# Tuning a nanobody against a DUF982 protein

The starting design is a 126-residue nanobody that rests its three CDR loops against helices and neighboring loops of a DUF982 domain-containing protein from the Rhizobium/Agrobacterium group.

Target: MATGDWEKPVIIALPGFAHREVAGPFEALALLNEGWPTMAGAPFIKAKVACRAALEDRITPEQARRDFERAAREASRFQR

Starting design: QVQLQESGGGLVQAGGSLRLSCAASERIFSRYSLGWFRQGPGKEREFAAAITVVLRITYYADSVKGRFTISRDNDKNTVYLQMNSLKPDDTAVYYCAALSPLKFNPDFRPEDFDYWGQGTQVTVSS

The two are predicted to dock like this:
Amino acid sequence: MATGDWEKPVIIALPGFAHREVAGPFEALALLNEGWPTMAGAPFIKAKVACRAALEDRITPEQARRDFERAAREASRFQR
Amino acid sequence: QVQLQESGGGLVQAGGSLRLSCAASERIFSRYSLGWFRQGPGKEREFAAAITVVLRITYYADSVKGRFTISRDNDKNTVYLQMNSLKPDDTAVYYCAALSPLKFNPDFRPEDFDYWGQGTQVTVSS
Repeated sequence: MATGDWEKPVIIALPGFAHREVAGPFEALALLNEGWPTMAGAPFIKAKVACRAALEDRITPEQARRDFERAAREASRFQR
Repeated sequence: QVQLQESGGGLVQAGGSLRLSCAASERIFSRYSLGWFRQGPGKEREFAAAITVVLRITYYADSVKGRFTISRDNDKNTVYLQMNSLKPDDTAVYYCAALSPLKFNPDFRPEDFDYWGQGTQVTVSS
């Protein structure tokens, strides 16, 4: 586990993504930048802000994990 | 320390092809999006192409779209720029550059990139 990574990865399975284990805020922020399914919701925005803040040591990695999970749950709803 | 190293530049006839390589350190290759900029004689450095670090989404400047292809080889920590149908206007020094997720902006402005190679000259003759 690299410095700043989560103890438990977040598992995502979203449209256009394979199943991925996301180990921490760095990979999470990259995914949010590169092709997140819903680029305009409050969970998406909060996740980007939180992952950036965690990488800058302004919040804990665990707070960013919760916000990223929320964004992933919101994004997965488009698969109904 | 050299973080990015370009190679593959040279002289080529118009209509020809050339492949540029950018070897990156493991840290940069695994954590940064990578791209190519170019600077022609008397011109400002301009974006040419980029490939994102995780999903490998590709972006191209309009002036090269359809002719240039960016790709990456994870085994060699290397990004390639395949340049086809070259024109004299493609003559430039080509620079490899690295963009952190912290500074990611799809405008791909040069000031957002943290690391730069030293450049490789491409000259396209008529």

CDR2 hydrogen-bonds to target E34, CDR3 lies across target F26, L29, A30, N33, R52 and L55, and CDR1 meets target F26. Numbering is sequential along each chain, and every mutation is in the binder. The structures are computed, so read each binding outcome as a prediction rather than a measurement.

## L to R at position 55, P to I at position 101

Problem: Binder L55 contacts target F17, L31 and E34, while P101 covers target F26, L29 and A30. Determine whether the variant retains, exceeds or falls short of the starting design's predicted binding.

Solution: It exceeds it and becomes the parent for the next step. Both positions keep their contacts, and R55 adds hydrogen bonds to the target backbone at G16, E34 and G35, though binder V54 leaves target L31. Arginine suits backbone carbonyls, but either mutation could be responsible.

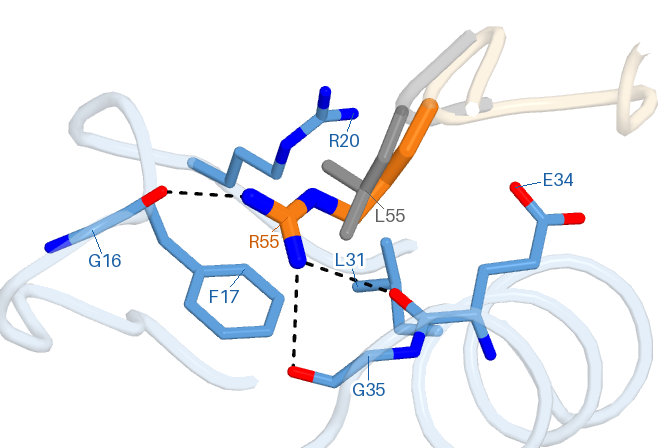
L to R at position 55 (old side chain gray, new orange) beside target G16, F17, L31, E34 and G35 (blue). Each close-up shows one of several predicted models, with close polar atoms joined by dashes; the discussion ignores those that don't recur across predictions.

## R to Q at position 55, F to Q at position 104

Problem: R55 bonds to the target backbone, and F104 rests on target N33. Does the variant gain or lose affinity?

Solution: It loses much predicted affinity. Q55 no longer bonds to target G16 or G35, and Q104 only grazes target N33. Both losses may matter.

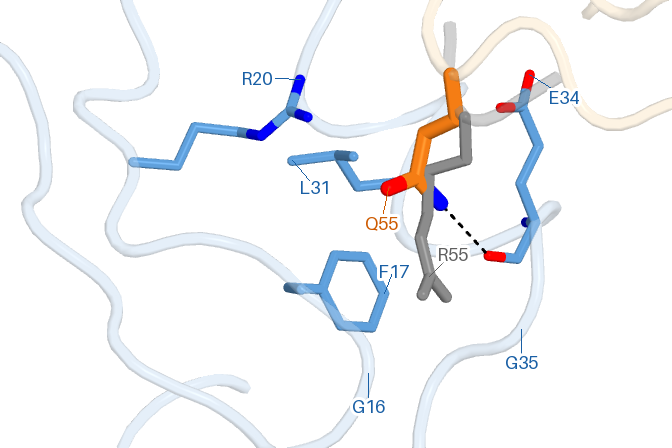
R to Q at position 55, with target G16, E34 and G35.

## R to K at position 31, I to L at position 101

Problem: R31 leans on target F26, and I101 covers target F26, L29 and A30. Is this pair neutral for binding?

Solution: No, it is predicted to be detrimental. Both residues keep their partners, although R55 loses its bond to target G35. The contacts offer little explanation.

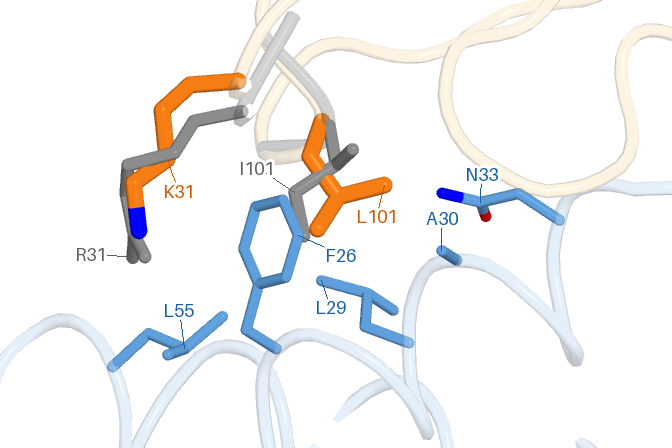
R to K at position 31 and I to L at position 101, with target F26, L29 and A30.

## V to W at position 54

Problem: V54 touches target A30, and its backbone bonds to target E34. Determine whether binding rises with tryptophan.

Solution: No, predicted binding falls sharply. No reliable pose emerges, perhaps because the indole cannot fit against the helix.

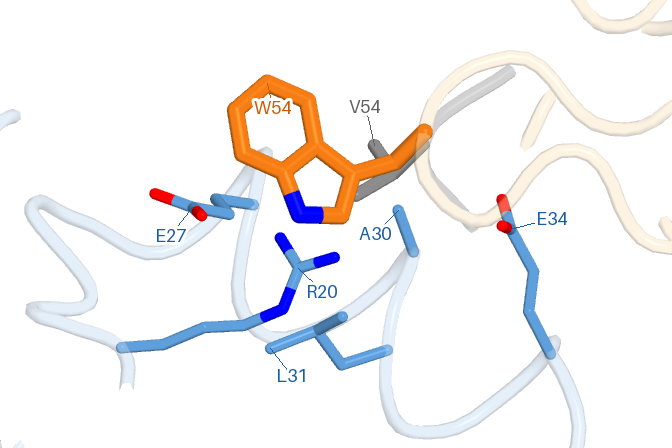
V to W at position 54, overlaid on the parent's pose, with target A30, L31 and E34.

## I to W at position 101

Problem: I101 sits on target F26, L29 and A30. Does tryptophan improve recognition?

Solution: No, predicted recognition worsens greatly, and the binder's placement becomes uncertain. This patch is hydrophobic but probably too cramped for so large a ring.

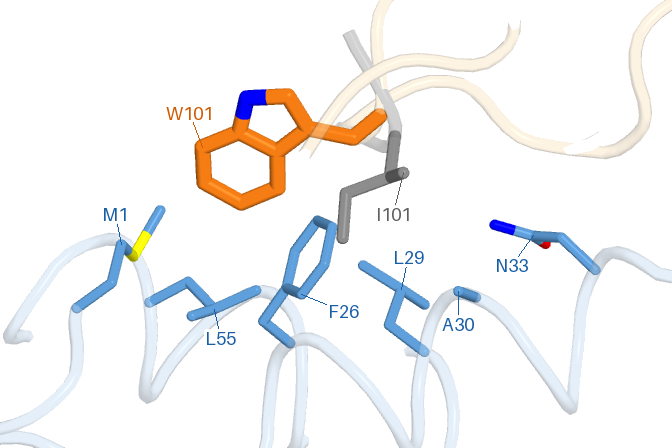
I to W at position 101, with target F26, L29, A30 and N33.

## K to Q at position 103, F to W at position 104

Problem: K103 brushes target R52, and F104 lies against target N33. Does the variant retain, exceed or fall short of the parent's predicted binding?

Solution: It roughly retains it, and the parent stays. Q103 makes no lasting contact, while W104 still meets target N33. The lysine seems dispensable, and either aromatic ring appears to serve.

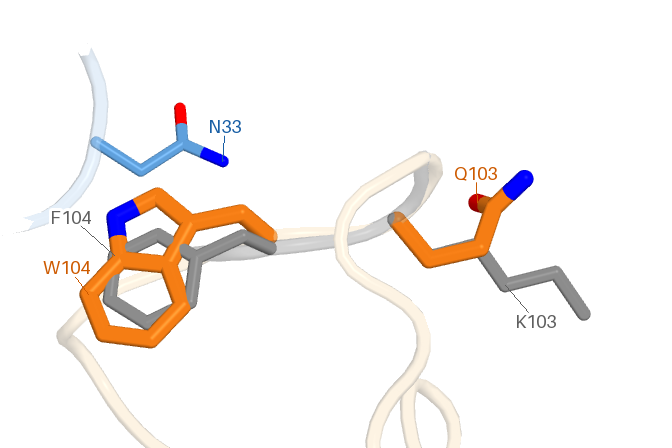
K to Q at position 103 and F to W at position 104, with target N33.

## T to M at position 52, V to P at position 54

Problem: T52 and the V54 backbone both hydrogen-bond to target E34. Explain whether replacing them gains or loses affinity.

Solution: Predicted affinity drops steeply, with no dependable pose. Methionine lacks threonine's hydroxyl and proline lacks a backbone NH, so either could undo the hold on target E34.

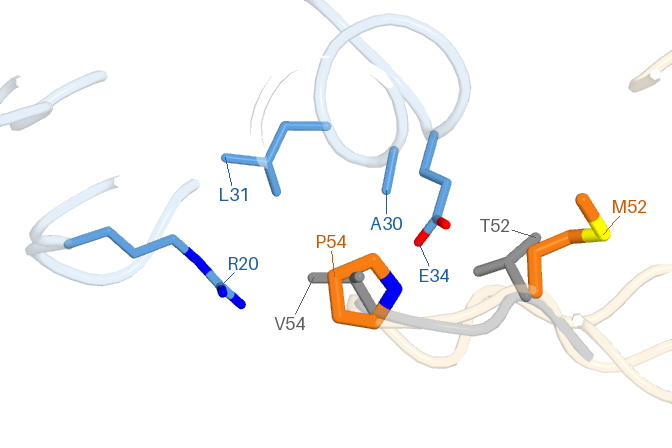
T to M at position 52 and V to P at position 54, overlaid on the parent's pose, with target A30 and E34.

## R to N at position 31, K to W at position 103

Problem: R31 contacts target F26, while K103 skims target R52. Is this change neutral?

Solution: No, it is highly detrimental in the prediction, and the binder finds no convincing position. Lost reach at 31 or added bulk at 103 might be the cause.

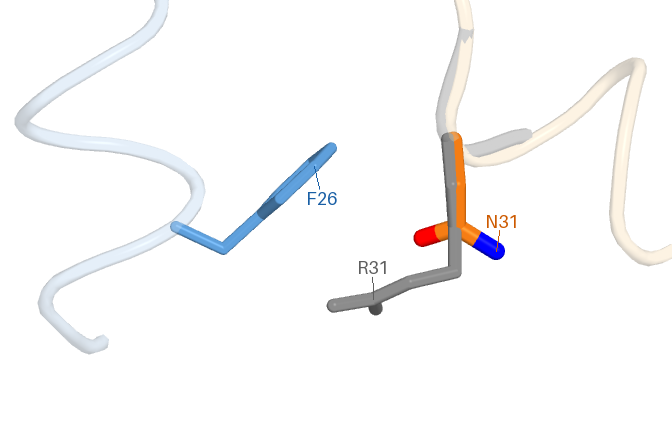
R to N at position 31, overlaid on the parent's pose, with target F26.

## I to L at position 57, F to L at position 104

Problem: I57 rests against target E34, and F104 against target N33. Determine whether binding rises with two leucines.

Solution: No, modelled binding falls. L57 keeps its contact, but L104 moves to target L29, K48 and R52, and binder L102 stops packing against that arginine. A ring at 104 may help keep CDR3 seated.

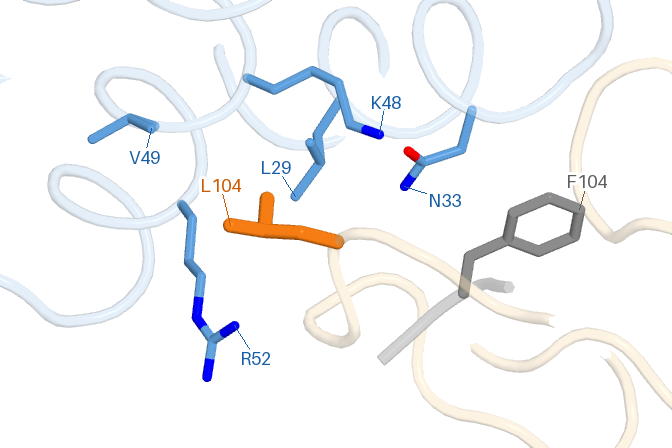
F to L at position 104, with the parent overlaid on the new pose beside target L29, N33, K48 and R52.

## R to Y at position 31, T to N at position 52

Problem: R31 touches target F26, and T52 bonds to target E34. Do these mutations confer improved recognition?

Solution: No, computed recognition is far worse, and the pose is unresolved. Asparagine may miss threonine's bonding geometry, though the tyrosine could equally be at fault.

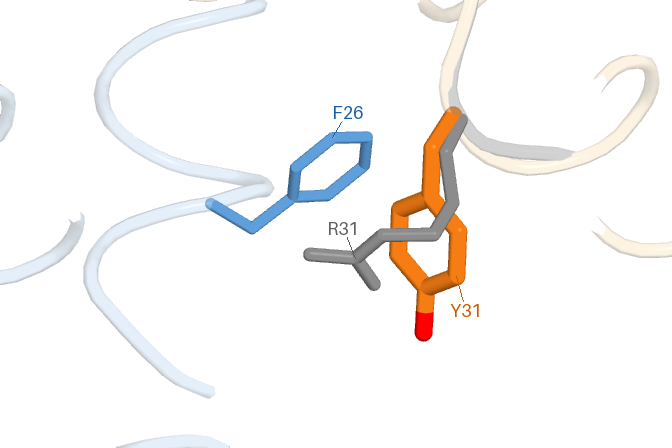
R to Y at position 31, overlaid on the parent's pose, with target F26.

## T to P at position 52, I to L at position 57

Problem: T52 and I57 both contact target E34. Determine whether the variant matches, exceeds or falls short of the parent's predicted binding.

Solution: It falls far short, without a trustworthy pose. Proline removes a hydroxyl and constrains the backbone, which could distort CDR2, but this step does not isolate it.

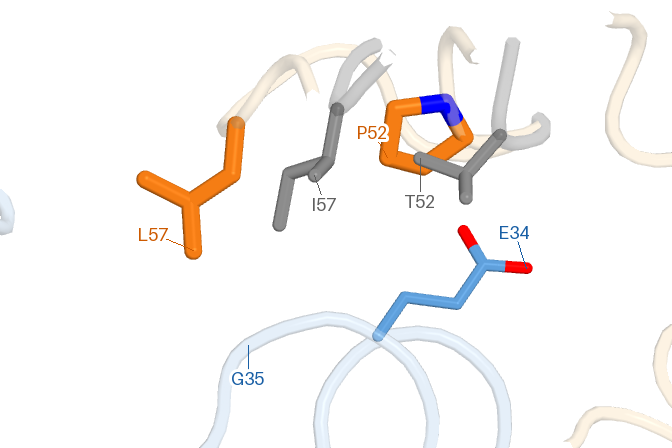
T to P at position 52 and I to L at position 57, with target E34 and G35.

## L to F at position 102

Problem: L102 lies against target R52 and L55. Does phenylalanine gain or lose affinity?

Solution: It gains predicted affinity, making this the new parent. F102 keeps those contacts and the backbone bond to target R52, and also reaches target L29. The broader ring likely buries more hydrophobic surface. The gain comes even though binder R55 loses its bond to target G35.

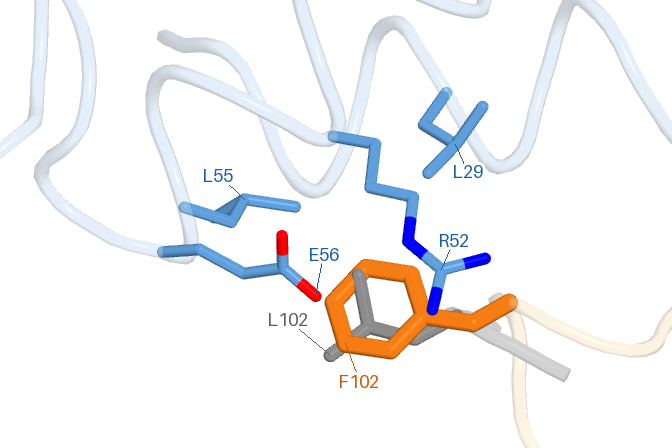
L to F at position 102, with target L29, R52 and L55.

## S to Y at position 30, R to G at position 31

Problem: S30 grazes target F26, while R31 packs against it. Is replacing both neutral for binding?

Solution: No, the expected effect is detrimental. Neither new residue does more than brush target F26. That lost packing may outweigh two recovered contacts, V54 with target L31 and R55 with target G35.

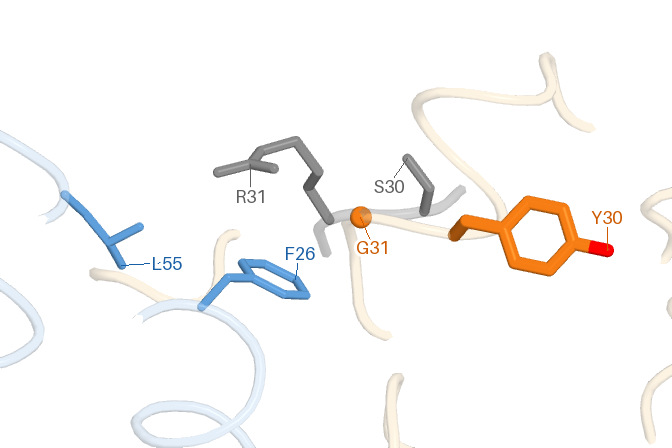
S to Y at position 30 and R to G at position 31, with target F26 and L55.

## I to D at position 57

Problem: I57 flanks target E34. Determine whether binding rises with aspartate.

Solution: No, predicted binding falls a long way. D57 has no stable partner, and backbone bonds vanish from V54 and R55 to target E34, and from F102 to target R52. New packing by V54 and F104 does not compensate. Repulsion between D57 and target E34 is a plausible cause.

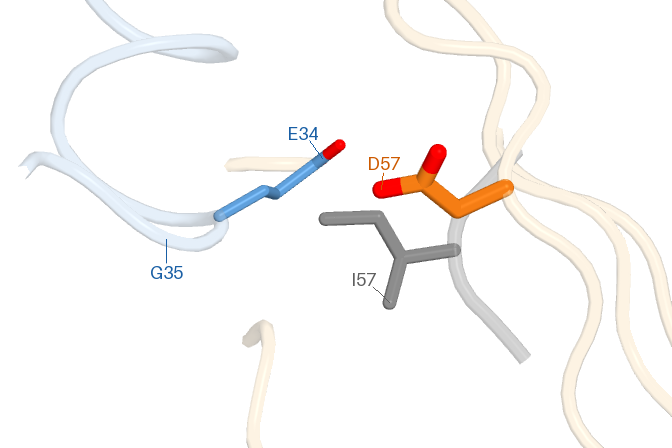
I to D at position 57, with target E34 and G35.

## I to L at position 57

Problem: I57 offers target E34 an uncharged surface. Does leucine alone improve recognition?

Solution: No, predicted recognition is essentially unaffected, and the parent stays. L57 makes the same contact. This suggests that the earlier losses involving it stem from its companions, leucine at 104 and proline at 52.

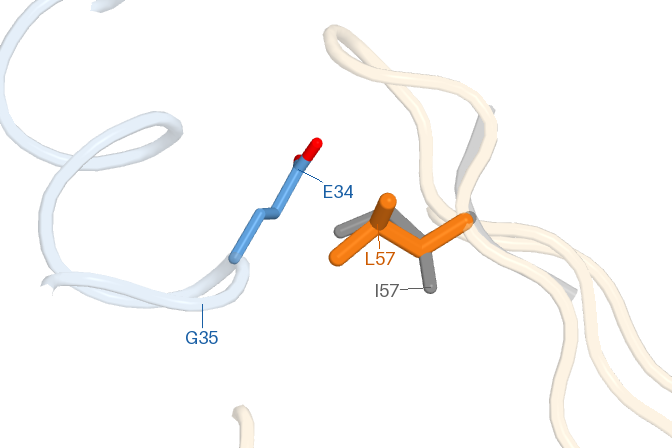
I to L at position 57, with target E34 and G35.

## I to L at position 57, I to V at position 101

Problem: I57 touches target E34, and I101 covers target F26, L29 and A30. Does the variant retain, exceed or fall short of the parent's predicted binding?

Solution: It exceeds it, and both mutations are kept. Their contacts persist, and V54 regains target L31. Since L57 alone is neutral, valine probably supplies the gain, perhaps by letting the binder settle closer.

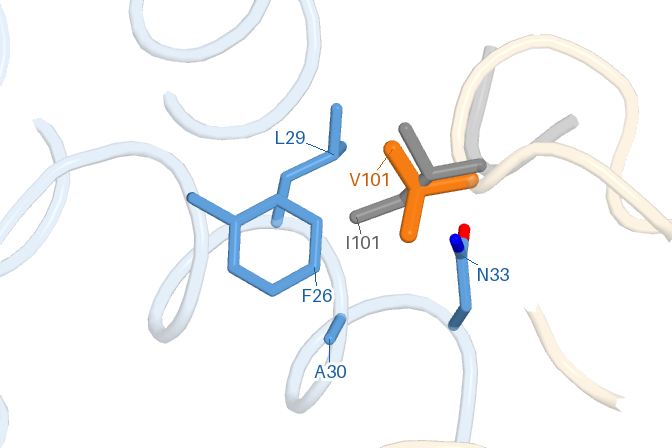
I to V at position 101, with target F26, L29, A30 and N33.

## The resulting design

The best design combines L to R at position 55, I to L at position 57, P to V at position 101 and L to F at position 102. Its predicted binding is far better than the start's, and its interface is modelled with confidence.

Final design: QVQLQESGGGLVQAGGSLRLSCAASERIFSRYSLGWFRQGPGKEREFAAAITVVRRLTYYADSVKGRFTISRDNDKNTVYLQMNSLKPDDTAVYYCAALSVFKFNPDFRPEDFDYWGQGTQVTVSS

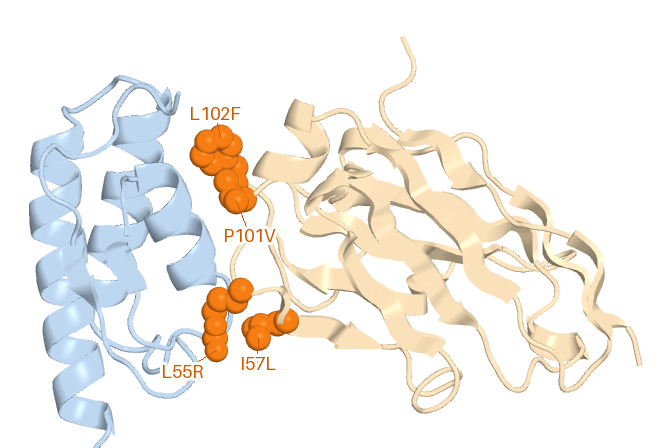
The final complex, with the target pale blue, the binder pale orange and the side chains that differ from the start as orange spheres.

## What this target wants

The predictions favor a CDR2 that surrounds target E34: threonine at 52, backbone hydrogen bonds from 53 through 55, a compact valine at 54, and isoleucine or leucine at 57. Arginine at 55 adds bonds to the target backbone, though neither it nor T52 is tested alone.

In CDR3 they favor a small, branched valine at 101 over target F26, L29 and A30, phenylalanine at 102 spanning target L29, R52 and L55, and an aromatic ring at 104 against target N33. In CDR1, arginine at 31 appears worth keeping beside target F26, although the evidence comes only from paired mutations.

They disfavor tryptophan at 54 or 101, aspartate at 57 and, less certainly, proline at 52 or 54.